The target is a type II toxin-antitoxin system MqsA family antitoxin from Piscirickettsia.

Target sequence: MSNQQCPLCGEHTAVYETRESEYVYKGVKYSIPQPGLWCDSCDDAVIRPADRKASQKDRATAHAIIDGVLTPDEIKRARKVLKLTQAQAAEHFGGGVNAFSKYERGEIQIPKAVSLLLSLLVERTIALESLSAVAEHLTVEHSKFWARSGKLSLGLQRHVG

Starting minibinder: SLEPVKDVVRYLIEQIEKAKTIKRADARFVFYYFLRDVGREKGASEEYFRILDELEAAYLKRIRELQ

A model of the two together, with the target as the first chain:
């Protein structure tokens, strides 16, 4: 096998490959597979932008676990359990039309509030079609109330279940 | 602790305030009824429901602005 010259130390002991790499996040150690130009002489690696992007989801997963929010894969599973497309999820949870694509790729971390709402909904096994039906019913009741009564402050009393 | 529910409500208020249509505001407000049901089922404190009242107030204000 022909080793490459390490750009950091100059020895011909560098190999491009994936190795378990240890990182620290908020004082917590974690290990993920990291592609890079690894040198056996200086025990270091050159991590290029493409190599960093290749480990993005694994890194995001570790950070999510440490921060106590849903991981990219857990977000996708939660969305599937609720029978939502990424666009439908963004409609309800906010964050913009691409938010769930980014959460699920590990590009940005899911907000704690959204993580909590997703977890609660999955735990209680409520399908979104039930939430959509409630939203549609509420729109009709609120429109009729405002159009006819004008008693905004008393609207809460009209929601007798 | 009520800090998690405060965080959720603050986030939902922000999303409702950004909603440009009644449909979007409604889609986000649906969680109010879910959280209220959770609170009733779990026997939540008066403060919990007062926090949810803030969410409803913000929603009603936004709906008025969009009409």
């Amino acid at each position: 096998m022909s080793n490459q010259q390490c750009p950091l130390c100059g020895e011909h002991t560098a190999v491009y490959e994936t190795r378990e790499s240890e990182y620290v996040y908020k004082g917590v150690k974690y290990s993920i597979p990291q592609p890079g130009l690894w040198c056996d002489s200086c025990d270091d690696a050159v991590i290029r932008p493409a190599d960093r992007k290749a480990s993005q989801k694994d890194r995001a997963t570790a950070h999510a676990i440490i921060d106590g929010v849903l991981t990219p894969d857990e977000i996708k599973r939660a969305r599937k359990v609720l029978k939502l497309t990424q666009a439908q999820a963004a409609e309800h949870f906010g964050g913009g039309v691409n938010a769930f694509s980014k959460y699920e790729r590990g590009e940005i971390q899911i907000p704690k509030a959204v993580s909590l709402l997703l977890s609660l909904l999955v735990e209680r096994t409520i399908a979104l079609e039930s939430l959509s039906a409630v939203a549609e019913h509420l729109t009709v009741e609120h429109s009729k109330f405002w159009a006819r009564s004008g008693k905004l402050s008393l609207g809460l009393q009209r929601h007798v279940g | 602790s009520l800090e998690p529910v405060k965080d959720v409500v603050r986030y939902l208020i922000e999303q409702i305030e950004k909603a440009k249509t009644i449909k979007r505001a409604d889609a986000r407000f649906v969680f109010y009824y879910f959280l209220r049901d959770v609170g009733r089922e779990k026997g939540a404190s008066e403060e919990y429901f007062r926090i949810l009242d803030e969410l409803e107030a913000a929603y009603l204000k936004r709906i008025r602005e969009l009409q």

All structures and binding effects here are model predictions, and experiments might show otherwise.

Against the starting binder, which serves as the template until a design improves on it, L12->R/F31->N is predicted to be very harmful. In the template, L12 on helix 1 rests against target L117, and F31 on helix 2 sits among target H92, F93, L117 and L121. The variant cannot be placed reliably, plausibly because this largely hydrophobic patch suits neither a charge nor a small amide.

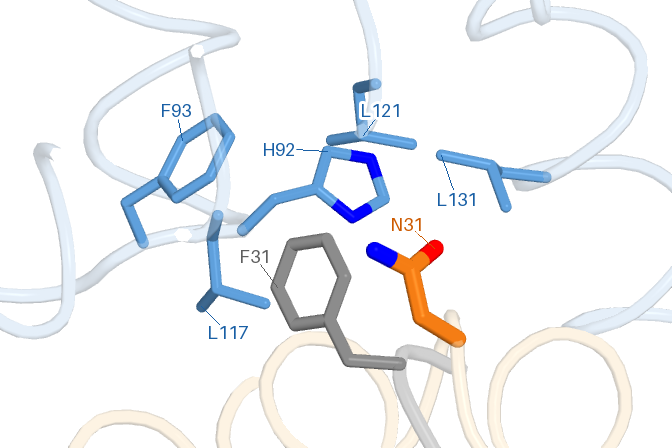
F31->N overlaid on the template's pose near target H92, F93, L117 and L121, with the old side chain gray, the new one orange and target residues blue. Here and below, any dashes link polar atoms that lie close in one sampled model; the discussion ignores those that don't recur across predictions.

Q15->K/D26->N is predicted to be harmless. Binder Q15 lies against target G94, whereas lysine only grazes G95. On helix 2, N26 reaches target L138, a contact the aspartate lacks. The binder repositions without a clear gain, so the template stays.

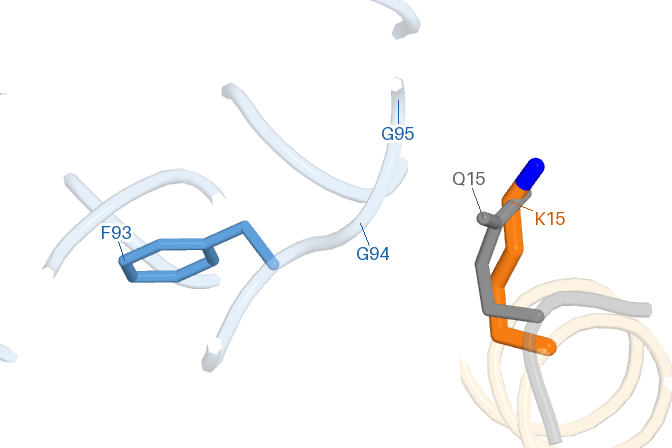
Q15->K beside target F93, G94 and G95.

With Y33->E/L60->E, expected affinity is essentially unchanged. These positions, on helices 2 and 3, make no lasting contact with the target before or after, which may be why two new charges are tolerated. Neither swap is kept.

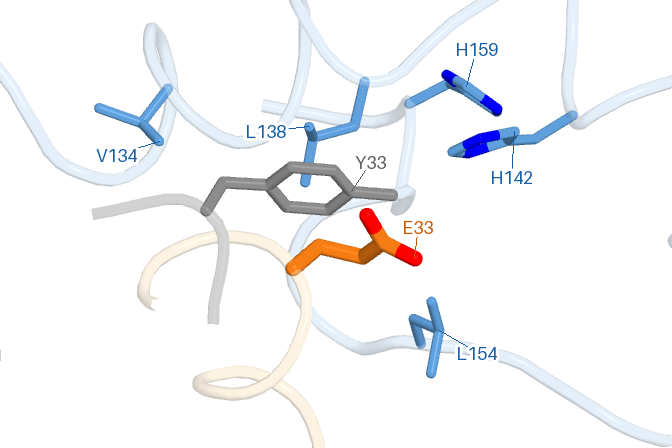
Y33->E with target V134, L138 and H142 among the surrounding residues.

R24->L/R64->A is expected to enhance affinity. On helix 2, L24 leans against target E91, which the arginine does not engage, and in the adjusted pose binder R28 hydrogen-bonds to the E91 backbone. Position 64 on helix 3 stays out of contact. The new contacts point toward position 24, though the swaps are not tested separately. Both enter the template.

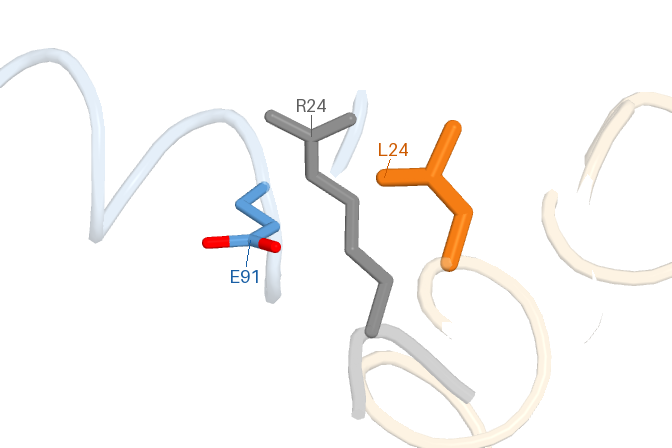
R24->L next to target E91.

A27->L/S45->R is expected to give a weaker binder. Like alanine, L27 on helix 2 touches target E91 and H92 and makes a backbone hydrogen bond to H92. Loop position 45 remains off the interface. The binder moves, and its F34 even picks up target L117, so the contacts offer no clear explanation.

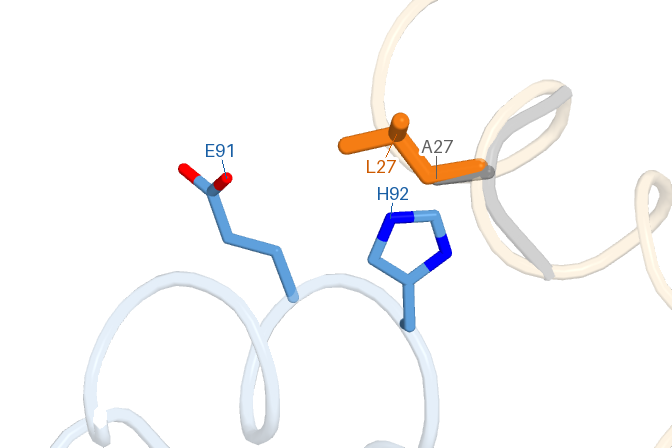
A27->L beside target E91 and H92.

L24->G is predicted to be harmful. Removing the side chain removes its contact with target E91, supporting a role for leucine against the glutamate's nonpolar stem. Glycine also tends to loosen helices, which could add to the cost.

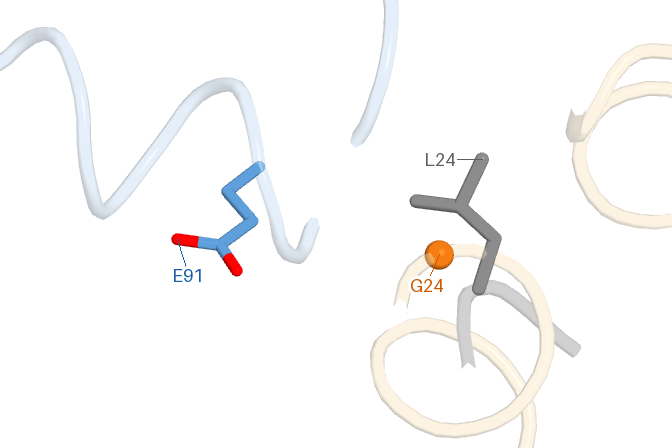
L24->G near target E91.

P4->M/V5->L/Y33->N is predicted to be helpful. On helix 1, P4 only brushes target L116, while the longer, flexible methionine settles against it. Positions 5 and 33 have no persistent contacts either way, but binder V30 now meets target H92. Better hydrophobic coverage is a plausible cause, although no single swap can be credited. All three join the template.

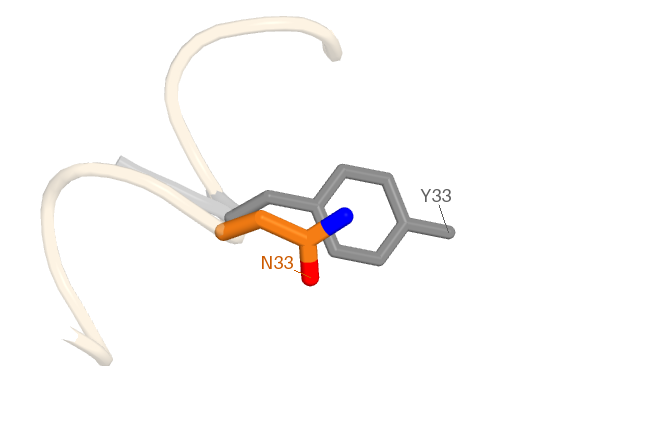
Y33->N, with the old binder overlaid on the new pose and no target residue close enough to draw.

D7->S/L12->I/F31->A is expected to reduce affinity sharply. Binder position 7 skims target A113 as either residue. I12 scarcely reaches target L117, and A31 keeps only L117, giving up H92, F93 and L121. The likeliest reading is that the hydrophobic center is left underfilled.

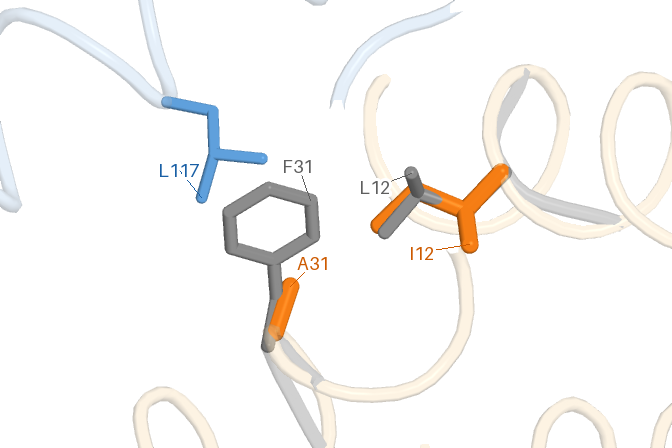
F31->A and L12->I around target L117, with the old binder overlaid on the new pose.

A27->V/F34->I/E41->A is expected to be a much weaker binder. All three lie on helix 2. F34 covers target L120, L121 and R124, whereas isoleucine retains only R124. V27 still touches target E91 and H92 but loses the backbone hydrogen bond, and binder V30 leaves H92. E41 has no stable contact in this template, so the other two swaps are the likelier causes.

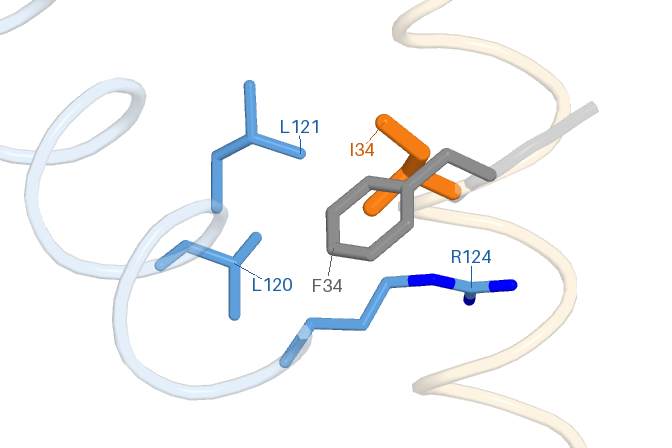
F34->I facing target L120, L121 and R124.

A27->S/F34->Y/K42->D is predicted to be strongly harmful. Much of it looks favorable: Y34 keeps the phenylalanine's partners, adds target I126 and hydrogen-bonds to the backbone of target L120. D42 forms a salt bridge with target R124, which the lysine hardly approaches. However, S27 loses the backbone hydrogen bond to target H92. That loss, or the cost of burying a tyrosine hydroxyl, may outweigh the gains.

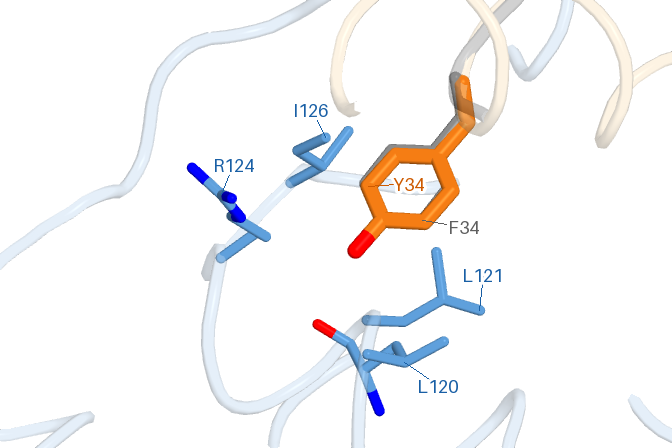
F34->Y among target L120, L121, R124 and I126, with the old binder overlaid on the new pose.

L24->D/R28->E/F34->L is expected to reduce affinity greatly, and no trustworthy binding mode emerges. In the template, L24 contacts target E91 and R28 lies near it, so two new acids there probably repel it. Leucine at 34 also gives up the ring that spans target L120, L121 and R124.

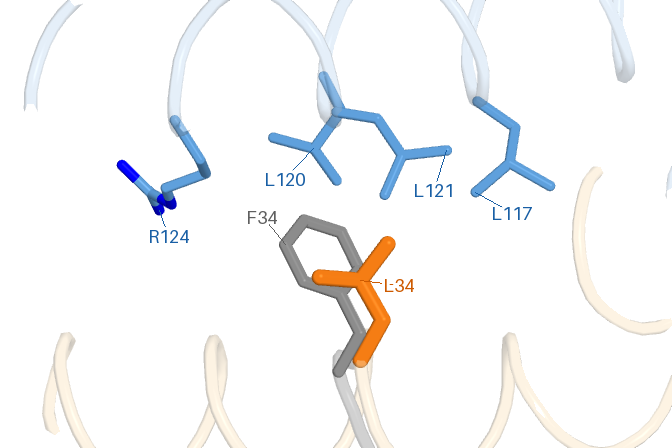
F34->L overlaid on the template's pose near target L117, L120, L121 and R124.

A27->L alone is predicted to be harmful. The backbone hydrogen bond to target H92 survives and leucine touches both E91 and H92, but the binder is displaced and its V30 loses H92. Helix 2 probably approaches the target too closely here to accommodate extra bulk well.

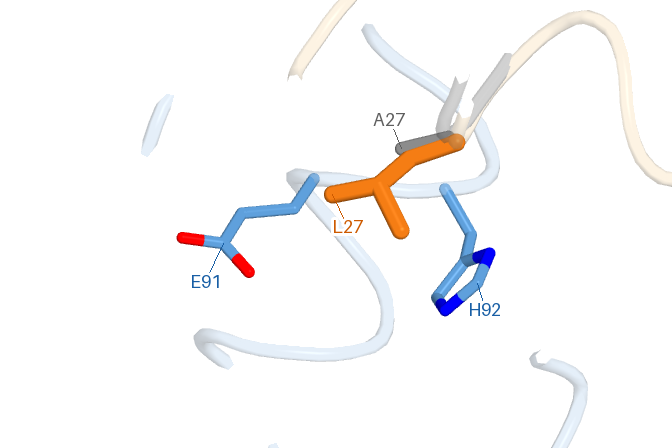
A27->L against target E91 and H92, with the old binder overlaid on the new pose.

L55->M is expected to make a much stronger binder. Neither side chain at this helix 3 position holds a contact with the target. As the binder resettles, its L60 meets target W146 and its A27 fits against target H92, while the Y11 contact with target P111 and the V30 contact with target H92 disappear. The effect seems indirect, perhaps through how the binder's helices fit together. This design becomes the template.

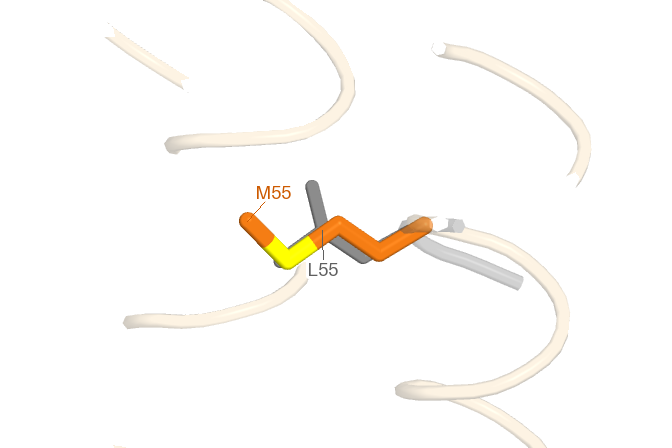
L55->M, with the old binder overlaid on the new pose and no target residue within drawing range.

V8->F is predicted to be very harmful. On helix 1, valine nestles among target A113, L116 and L117. The ring reaches target F93 and V114 instead of L116, and binder Y11 loses A113, V114 and its hydrogen bond to the F93 backbone. New contacts from binder L5 to target A113 and L116, and from Y11 to target G94, do not compensate. The ring appears to crowd Y11 out of its site.

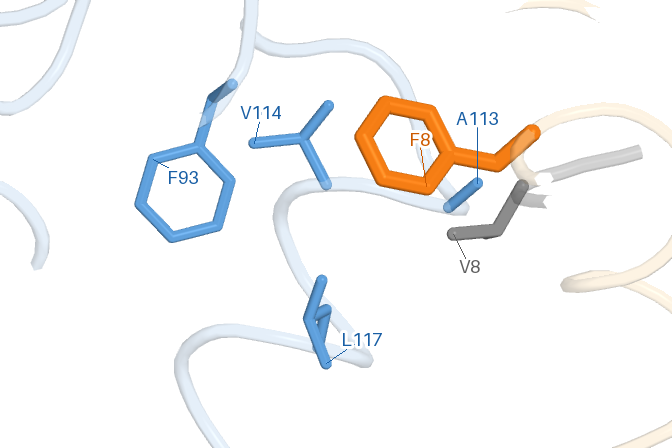
V8->F among target F93, A113, V114 and L117, with the old binder overlaid on the new pose.

F31->E is expected to reduce affinity. Glutamate keeps target L121 and forms a salt bridge with R124, but abandons H92, F93 and L117. Binder L60 also parts from target W146. The ion pair seems a poor substitute for an aromatic ring in this hydrophobic site.

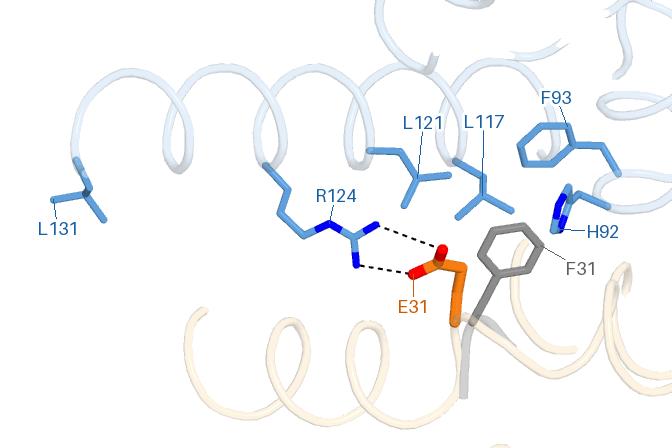
F31->E with target H92, F93, L117, L121 and R124.

Y59->M is predicted to be harmless. The pose changes, but neither residue at this helix 3 position engages the target consistently, and the template is retained.

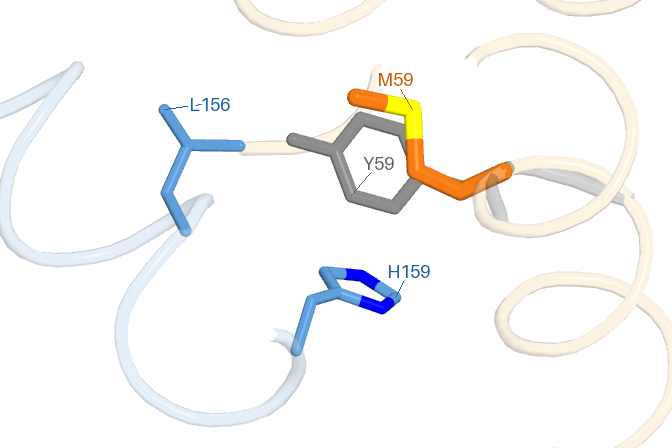
Y59->M near target L156 and H159, with the old binder overlaid on the new pose.

The best design carries P4->M/V5->L/R24->L/Y33->N/L55->M/R64->A. It is expected to be a much stronger binder than the start, and its interface is modelled with confidence.

Final sequence: SLEMLKDVVRYLIEQIEKAKTIKLADARFVFYNFLRDVGREKGASEEYFRILDEMEAAYLKRIAELQ

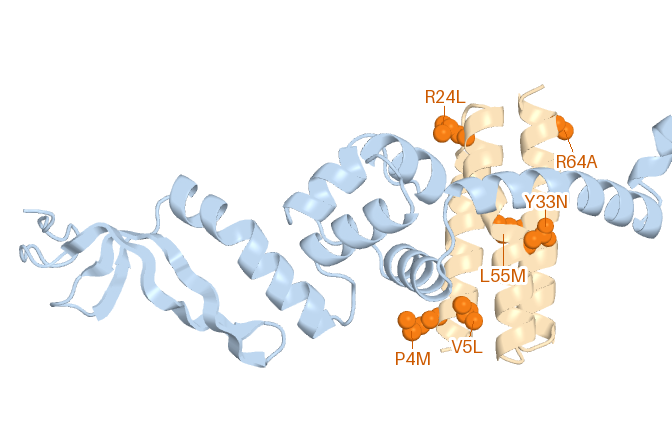
The final complex, with the target pale blue, the binder pale orange and side chains that differ from the start as orange spheres.

The predictions favor a closely fitted hydrophobic face over target F93, A113, L116, L117, L120 and L121. Binder helix 1 supplies M4, a compact V8, L12 and Y11, with its hydrogen bond to the target F93 backbone. Helix 2 supplies phenylalanines at 31 and 34. Every design replacing either ring fares worse, although only position 31 is changed alone.

Around target E91 and H92, the models prefer a small alanine at binder position 27 and leucine at 24, with K23 forming a salt bridge to E91 and R28 hydrogen-bonding to its backbone. At the edges, binder F29, V30 and L60 meet target H142, L131 and W146 respectively. Binder E41 pairs with target R124, while binder K42 leaves a like charge close to that arginine. Methionine is favored at binder position 55 despite making no direct contact.

The predictions argue against bulk at binder positions 8 and 27, glycine at 24, small or polar residues at 31, and probably acids near target E91. They also discourage giving up central contacts for a salt bridge to target R124, since neither design that introduces a new one is expected to bind as well as its template.